Scientist: The target is gluconokinase from Cyanophyceae: MIIIVLGVAGSGKSTIAKALADANHCQYIDADDFHSDANKAKISEGKPLTDEDRRPWLETLHALIRHWLDTNQTTVLACSALKYRYRLALSDNDPAVKFVYLKGSYALIAKRLRERQAHFAKVDLLKSQFETLEEPTPDEAIQIDIDIETDVDSIVRDINAAI

The starting nanobody, numbered sequentially, is: EVQLLESGGGEVQPGGSLRLSCAASGFTVSTDIMSWYRQAPGKQREWVSTITEDGTTLYAESVKGRFTISRDNAKNTLYLQMSSLRAEDTAVYYCAKITYLRDGDRRTTRTYWGQGTLVTVKP

Backbone model:
Amino acid sequence: MIIIVLGVAGSGKSTIAKALADANHCQYIDADDFHSDANKAKISEGKPLTDEDRRPWLETLHALIRHWLDTNQTTVLACSALKYRYRLALSDNDPAVKFVYLKGSYALIAKRLRERQAHFAKVDLLKSQFETLEEPTPDEAIQIDIDIETDVDSIVRDINAAI
Amino acid sequence: EVQLLESGGGEVQPGGSLRLSCAASGFTVSTDIMSWYRQAPGKQREWVSTITEDGTTLYAESVKGRFTISRDNAKNTLYLQMSSLRAEDTAVYYCAKITYLRDGDRRTTRTYWGQGTLVTVKP
Repeated sequence: MIIIVLGVAGSGKSTIAKALADANHCQYIDADDFHSDANKAKISEGKPLTDEDRRPWLETLHALIRHWLDTNQTTVLACSALKYRYRLALSDNDPAVKFVYLKGSYALIAKRLRERQAHFAKVDLLKSQFETLEEPTPDEAIQIDIDIETDVDSIVRDINAAI
Repeated sequence: EVQLLESGGGEVQPGGSLRLSCAASGFTVSTDIMSWYRQAPGKQREWVSTITEDGTTLYAESVKGRFTISRDNAKNTLYLQMSSLRAEDTAVYYCAKITYLRDGDRRTTRTYWGQGTLVTVKP
């Protein structure tokens, strides 16, 4: 089984994905680690990635997801996966790939970013991510409302009850 | 035919270092996704590290900062440099080649495995 934890920057994807992987005694993977050096350079310069920039990244992730399924490596992947097309590229409609959506209001996530002393430019990036977000439906993803549930252990229990 | 031959395993003291090698034949390591896996006695095989086609390197959380994956295209060989070794690193280490296949409209992978090389970190 592959579990993909998605949401905008500052939603807690990595924290929840790590905790979920620990609770299930399986591997944790951060999808951003798979970006090419060229993509990492664009990200460090504050430049947005295009769909063509993302295509090789999504293909590499899909190949590894298929490999982990074929070798019975249960995996929790933290990935933005903000567009339906990206989610489809990762899952190929395989029911063994589960999505978990960390749903949070702009206000909550912007507050979290400011509390980390994030620069104003990170708030602008957050706006861009909300504009990009094609919110998954409850049929597509397990819904976790982080405006309501803030306790990591409670969130992990809810995810495990639903997968 | 694809073949992967691991070597460089052995016994080492805690804090020690080893370099594993995976000699490849039947394909070019520089054009493929290559990985290291390990399997401790009585445990499932777990992912350790990957090098992608474009040379991007990735590590399991448990080995970040201690292990380095690399390849030598002239020798057609994948490497895993291991340092600061711990008792929990004791395992059989496997080299893997991941091939992306297209079968009609389906996208799938095939994994080729080596026979493994044993690494033992003394308690």

All structures and binding effects here are computed, not measured.

What does V29F/E53P/L58F/T99E do, across the binder's three CDR loops?

Colleague: It is expected to reduce affinity sharply. Only L58 has steady contacts beforehand, against target D33 and F34. The variant has no reliable pose, so the cause is unclear.

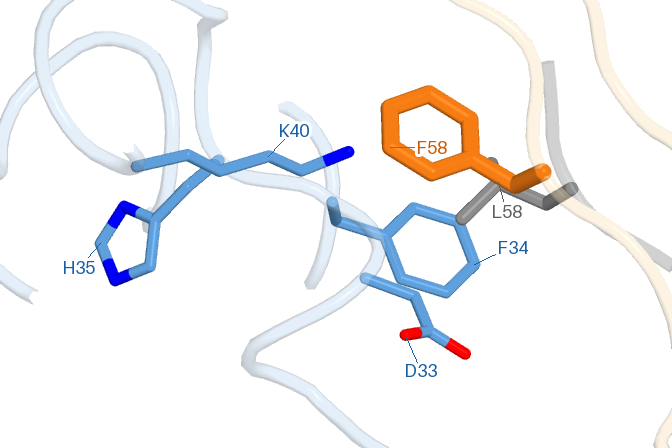
L58F is shown with target D33 and F34, the old side chain gray, the new orange and the target's residues blue. The close-ups each come from a single predicted structure, whose polar contacts are dashed; some don't hold up in repeat predictions, and the text doesn't count them.

Scientist: And R107Y/T108S, in CDR3?

Colleague: Expected affinity drops steeply. Originally R107 rests on target H62 and T108 grazes target D70, but their replacements cannot be placed confidently.

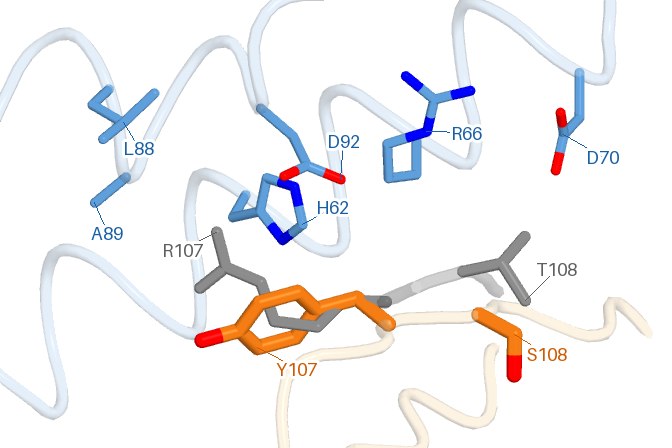
R107Y/T108S appears with target H62, R66 and D70.

Scientist: What about I33V/D54I/Y100G/T109S?

Colleague: A large reduction in affinity is expected. In the starting CDR3, Y100 hydrogen-bonds to target H62, and T109 to target H67 and D70. Both lie against target A63. Trimming them may cost packing, though no dependable pose confirms this.

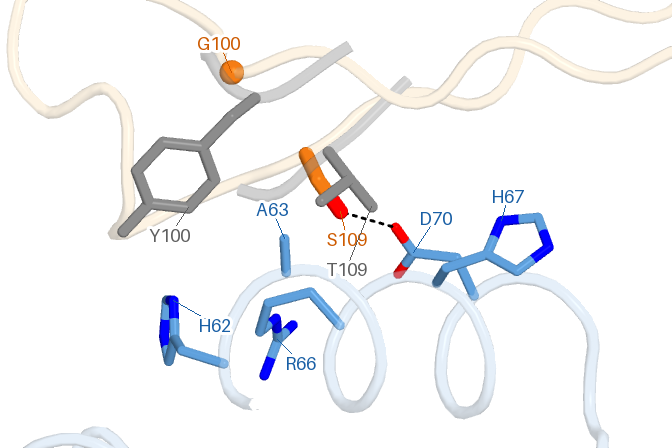
Y100G/T109S is drawn with target H62, A63, H67 and D70.

Scientist: Y100H/T111I, both in CDR3?

Colleague: That is expected to reduce affinity greatly. Isoleucine lacks the hydroxyl with which T111 can bond to target H67, but the uncertain pose leaves either mutation suspect.

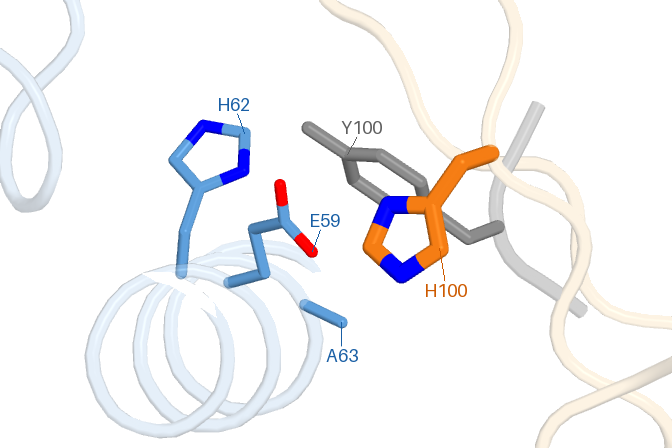
Y100H is shown with target E59, H62 and A63.

Scientist: How does I98F/Y100N fare, in the same loop?

Colleague: It is expected to enhance affinity greatly, and becomes the reference for further mutations. Where I98 touches only target H67, F98 spans A63, R66 and H67. N100 gives up the tyrosine's contacts, while binder S35 and Y37 gain hydrogen bonds to target H67 and T71, respectively. The broad ring plausibly covers this helix better, although neither mutation is tested alone.

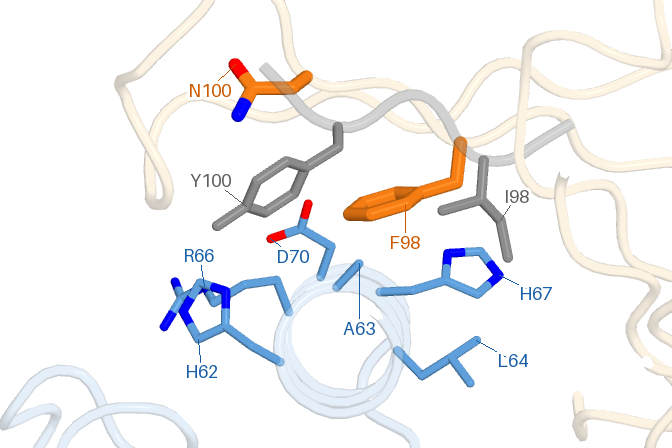
I98F/Y100N appears with target H62, A63, R66 and H67.

Scientist: From there, V29L/L58M/F98I/T99L?

Colleague: Predicted affinity falls far below the reference. The variant removes the F98 ring and puts a more flexible chain where L58 meets target D33 and F34. Lost packing is plausible, but there is no trustworthy pose.

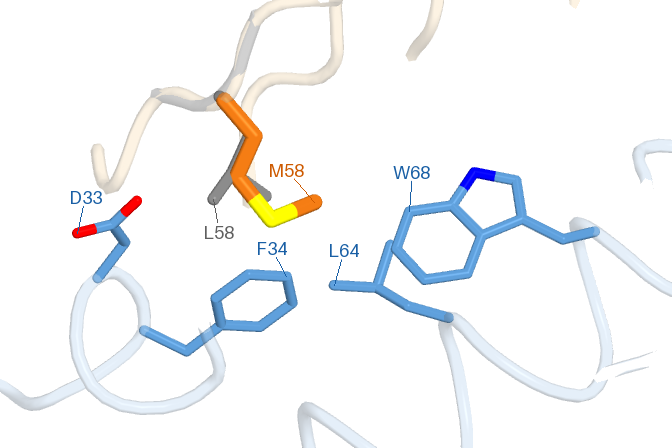
L58M is overlaid on the reference pose, with target D33 and F34.

Scientist: What of T52V/L58A/N100Y/R110K?

Colleague: This is expected to enhance affinity, making it the new reference. In CDR2, nonpolar V52 settles against target T60, which threonine only brushes, and A58 still reaches target D33 and F34. In CDR3, the restored Y100 meets target A63, while K110 has no lasting partner. Snugger packing may explain the gain.

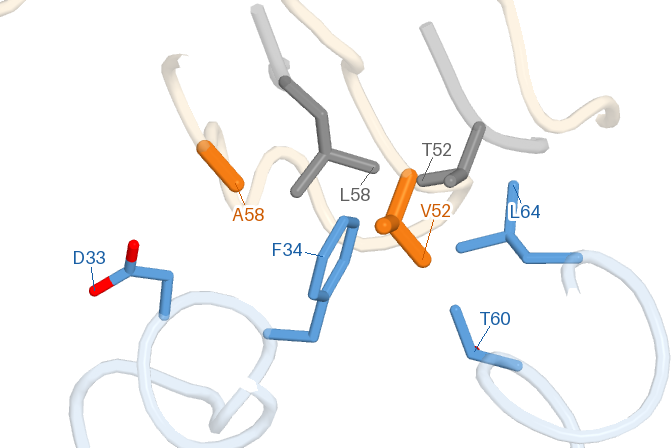
T52V/L58A is shown with target D33, F34 and T60.

Scientist: And I33H/A58Y/F98L/R106N?

Colleague: Affinity is expected to drop substantially. In the reference, F98 covers target A63, L64 and H67, R106 leans on target H62, and I33 skims the same helix. Smaller or more polar replacements might fit it poorly, but the variant's placement is unresolved.

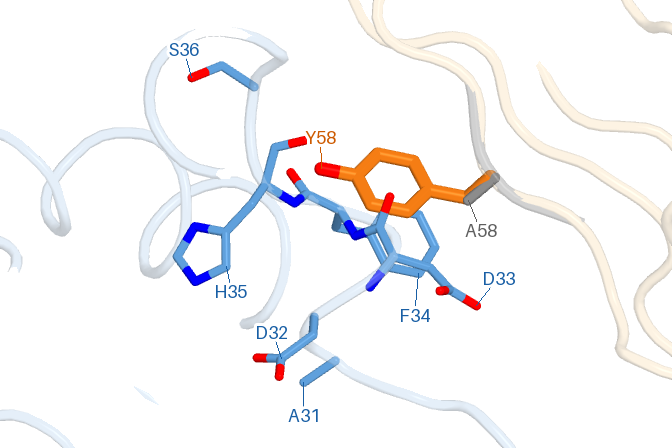
A58Y is overlaid on the reference pose, with target D33 and F34.

Scientist: What happens with T56F/R107H?

Colleague: It is expected to reduce affinity severely. T56, in CDR2, touches target F34, while R107 makes a backbone hydrogen bond with target R66 and a salt bridge with target D92. Mostly neutral histidine would probably lose that bridge, though no convincing pose emerges.

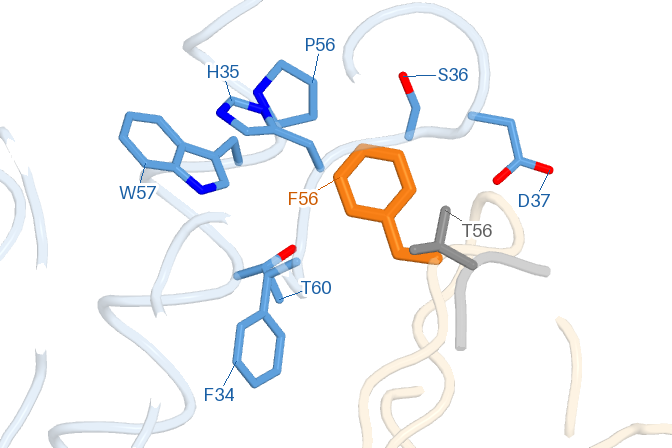
T56F appears with target F34, S36 and T60.

Scientist: Y59K/R106S/R107K/T111H, across CDR2 and CDR3?

Colleague: Reduced affinity is expected. K107 keeps the salt bridge to target D92, and H111 still bonds to target H67. However, the short S106 leaves target H62, and backbone hydrogen bonds vanish between binder 107 and target R66, and binder T109 and target D70. Those losses may outweigh the added histidine packing.

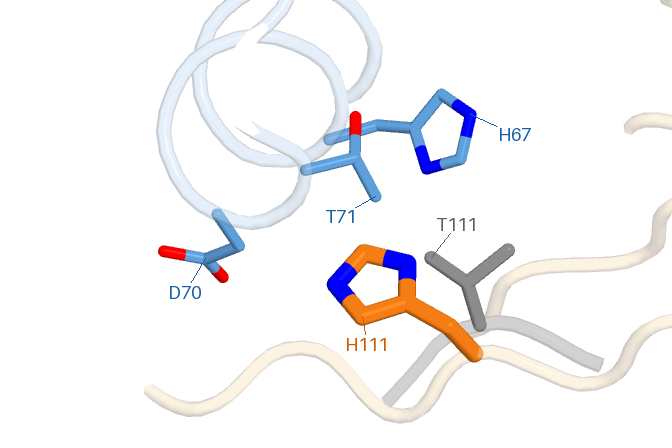
T111H is drawn with target H67, D70 and T71.

Scientist: How about V52I/R107H?

Colleague: The pair is expected to reduce affinity. I52 touches target T60 just as valine does. H107 retains the backbone bond with target R66 but loses target D92, so the missing charge pair is a plausible contributor.

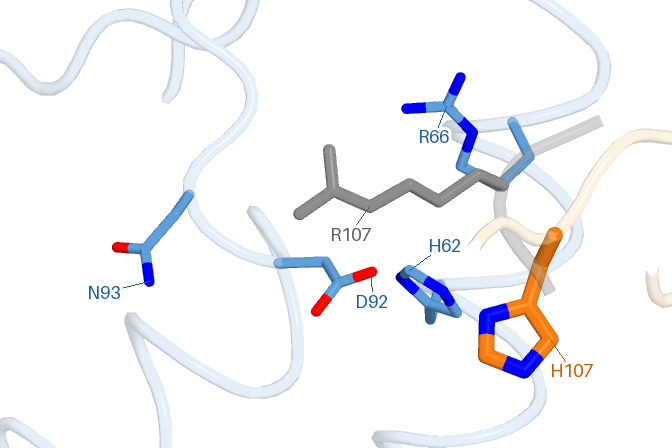
R107H is shown with target R66 and D92.

Scientist: And T57Y/Y59W, in CDR2?

Colleague: Expected affinity goes down. Both original residues merely graze target D33, and the larger rings gain nothing. Framework Y37 and W47 lose hydrogen bonds to target W68 and Q27, respectively, suggesting an indirect effect.

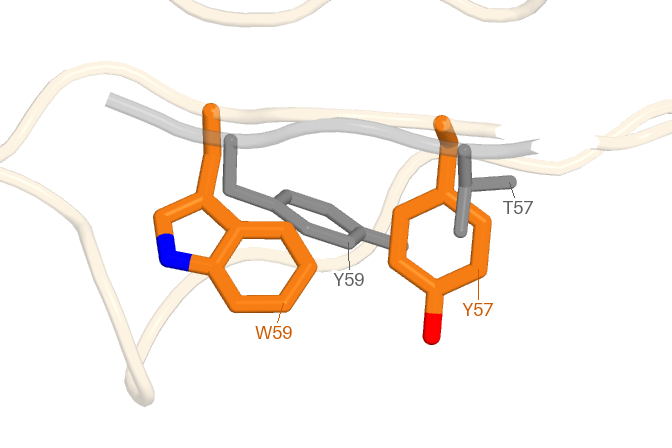
T57Y/Y59W appears with no target residue near enough to draw.

Scientist: What does D54N/Y100V/T109R/T111L do?

Colleague: It is expected to reduce affinity considerably. R109 loses threonine's hydrogen bonds to target D70 and brings a positive charge beside target R66. L111 loses the bond to target H67, V100 leaves target A63, and the binder shifts. Repulsion and lost polar contacts probably both matter.

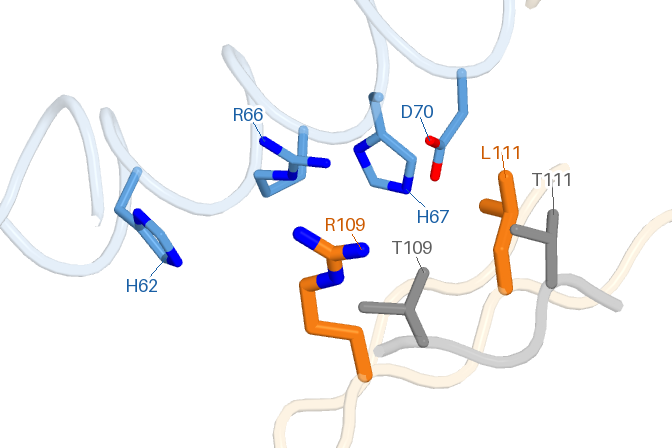
T109R/T111L is shown with target R66, H67 and D70, the old binder overlaid on the new pose.

Scientist: What about V52T/A58L/F98I/L101R?

Colleague: Much lower affinity is expected. I98 keeps target H67 but loses A63 and L64, T52 only skims target T60, and L58 retains just target F34. Thinner packing along the helix is a likely cause.

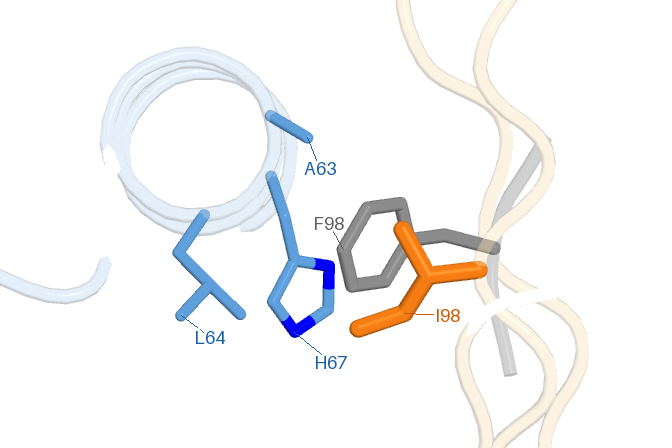
F98I appears with target A63, L64 and H67.

Scientist: And D32Y/T56G/A58F/R107Y?

Colleague: That is expected to enhance affinity, and it becomes the reference. The binder shifts, and F58 lies against target F34, T60 and L64, a largely nonpolar patch suited to a ring. Binder S35 and Y37 regain their bonds to target H67 and T71. Y32, G56 and Y107 make no steady contacts, so the bridge to target D92 is dispensable here. Since F58 and Y107 also occur in poorer variants, context seems decisive; perhaps G56 makes room.

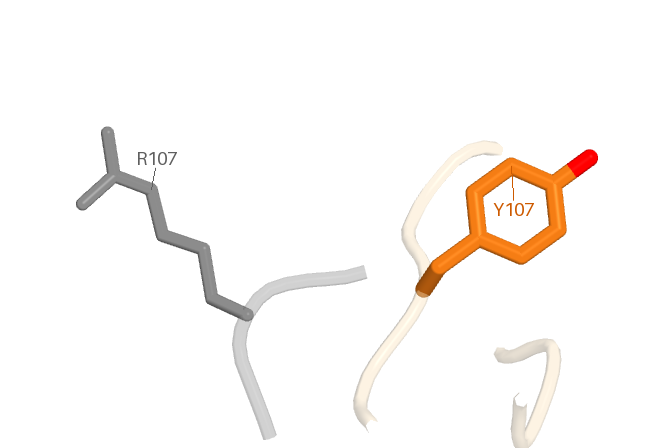
R107Y is shown with the old binder overlaid on the new pose and no target residue near enough to draw.

Scientist: Which design is best overall?

Colleague: That last one, with predicted affinity far above the start. It carries D32Y/T52V/T56G/L58F/I98F/R107Y/R110K: EVQLLESGGGEVQPGGSLRLSCAASGFTVSTYIMSWYRQAPGKQREWVSTIVEDGGTFYAESVKGRFTISRDNAKNTLYLQMSSLRAEDTAVYYCAKFTYLRDGDRYTTKTYWGQGTLVTVKP

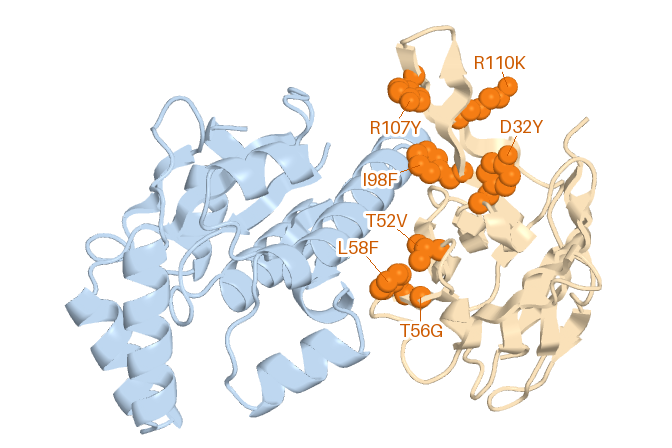
The final complex shows the target pale blue, the binder pale orange and side chains changed from the start as orange spheres.

Scientist: So what does this target want from a binder?

Colleague: The predictions favor phenylalanine at binder 98, against target R66, H67 and D70, and, in the final setting, at 58, against target F34, T60 and L64. They favor small hydroxyl side chains nearby: binder S35 bonding to target H67, and T109 and T111 to target D70. Framework aromatics Y37, W47 and W113 cover the helix end around target W68 and T71, while binder K64 pairs with target D33.

They disfavor variants that shrink F98, put positive charge at 109 or replace T111. Because mutations always come in groups, each preference remains an inference.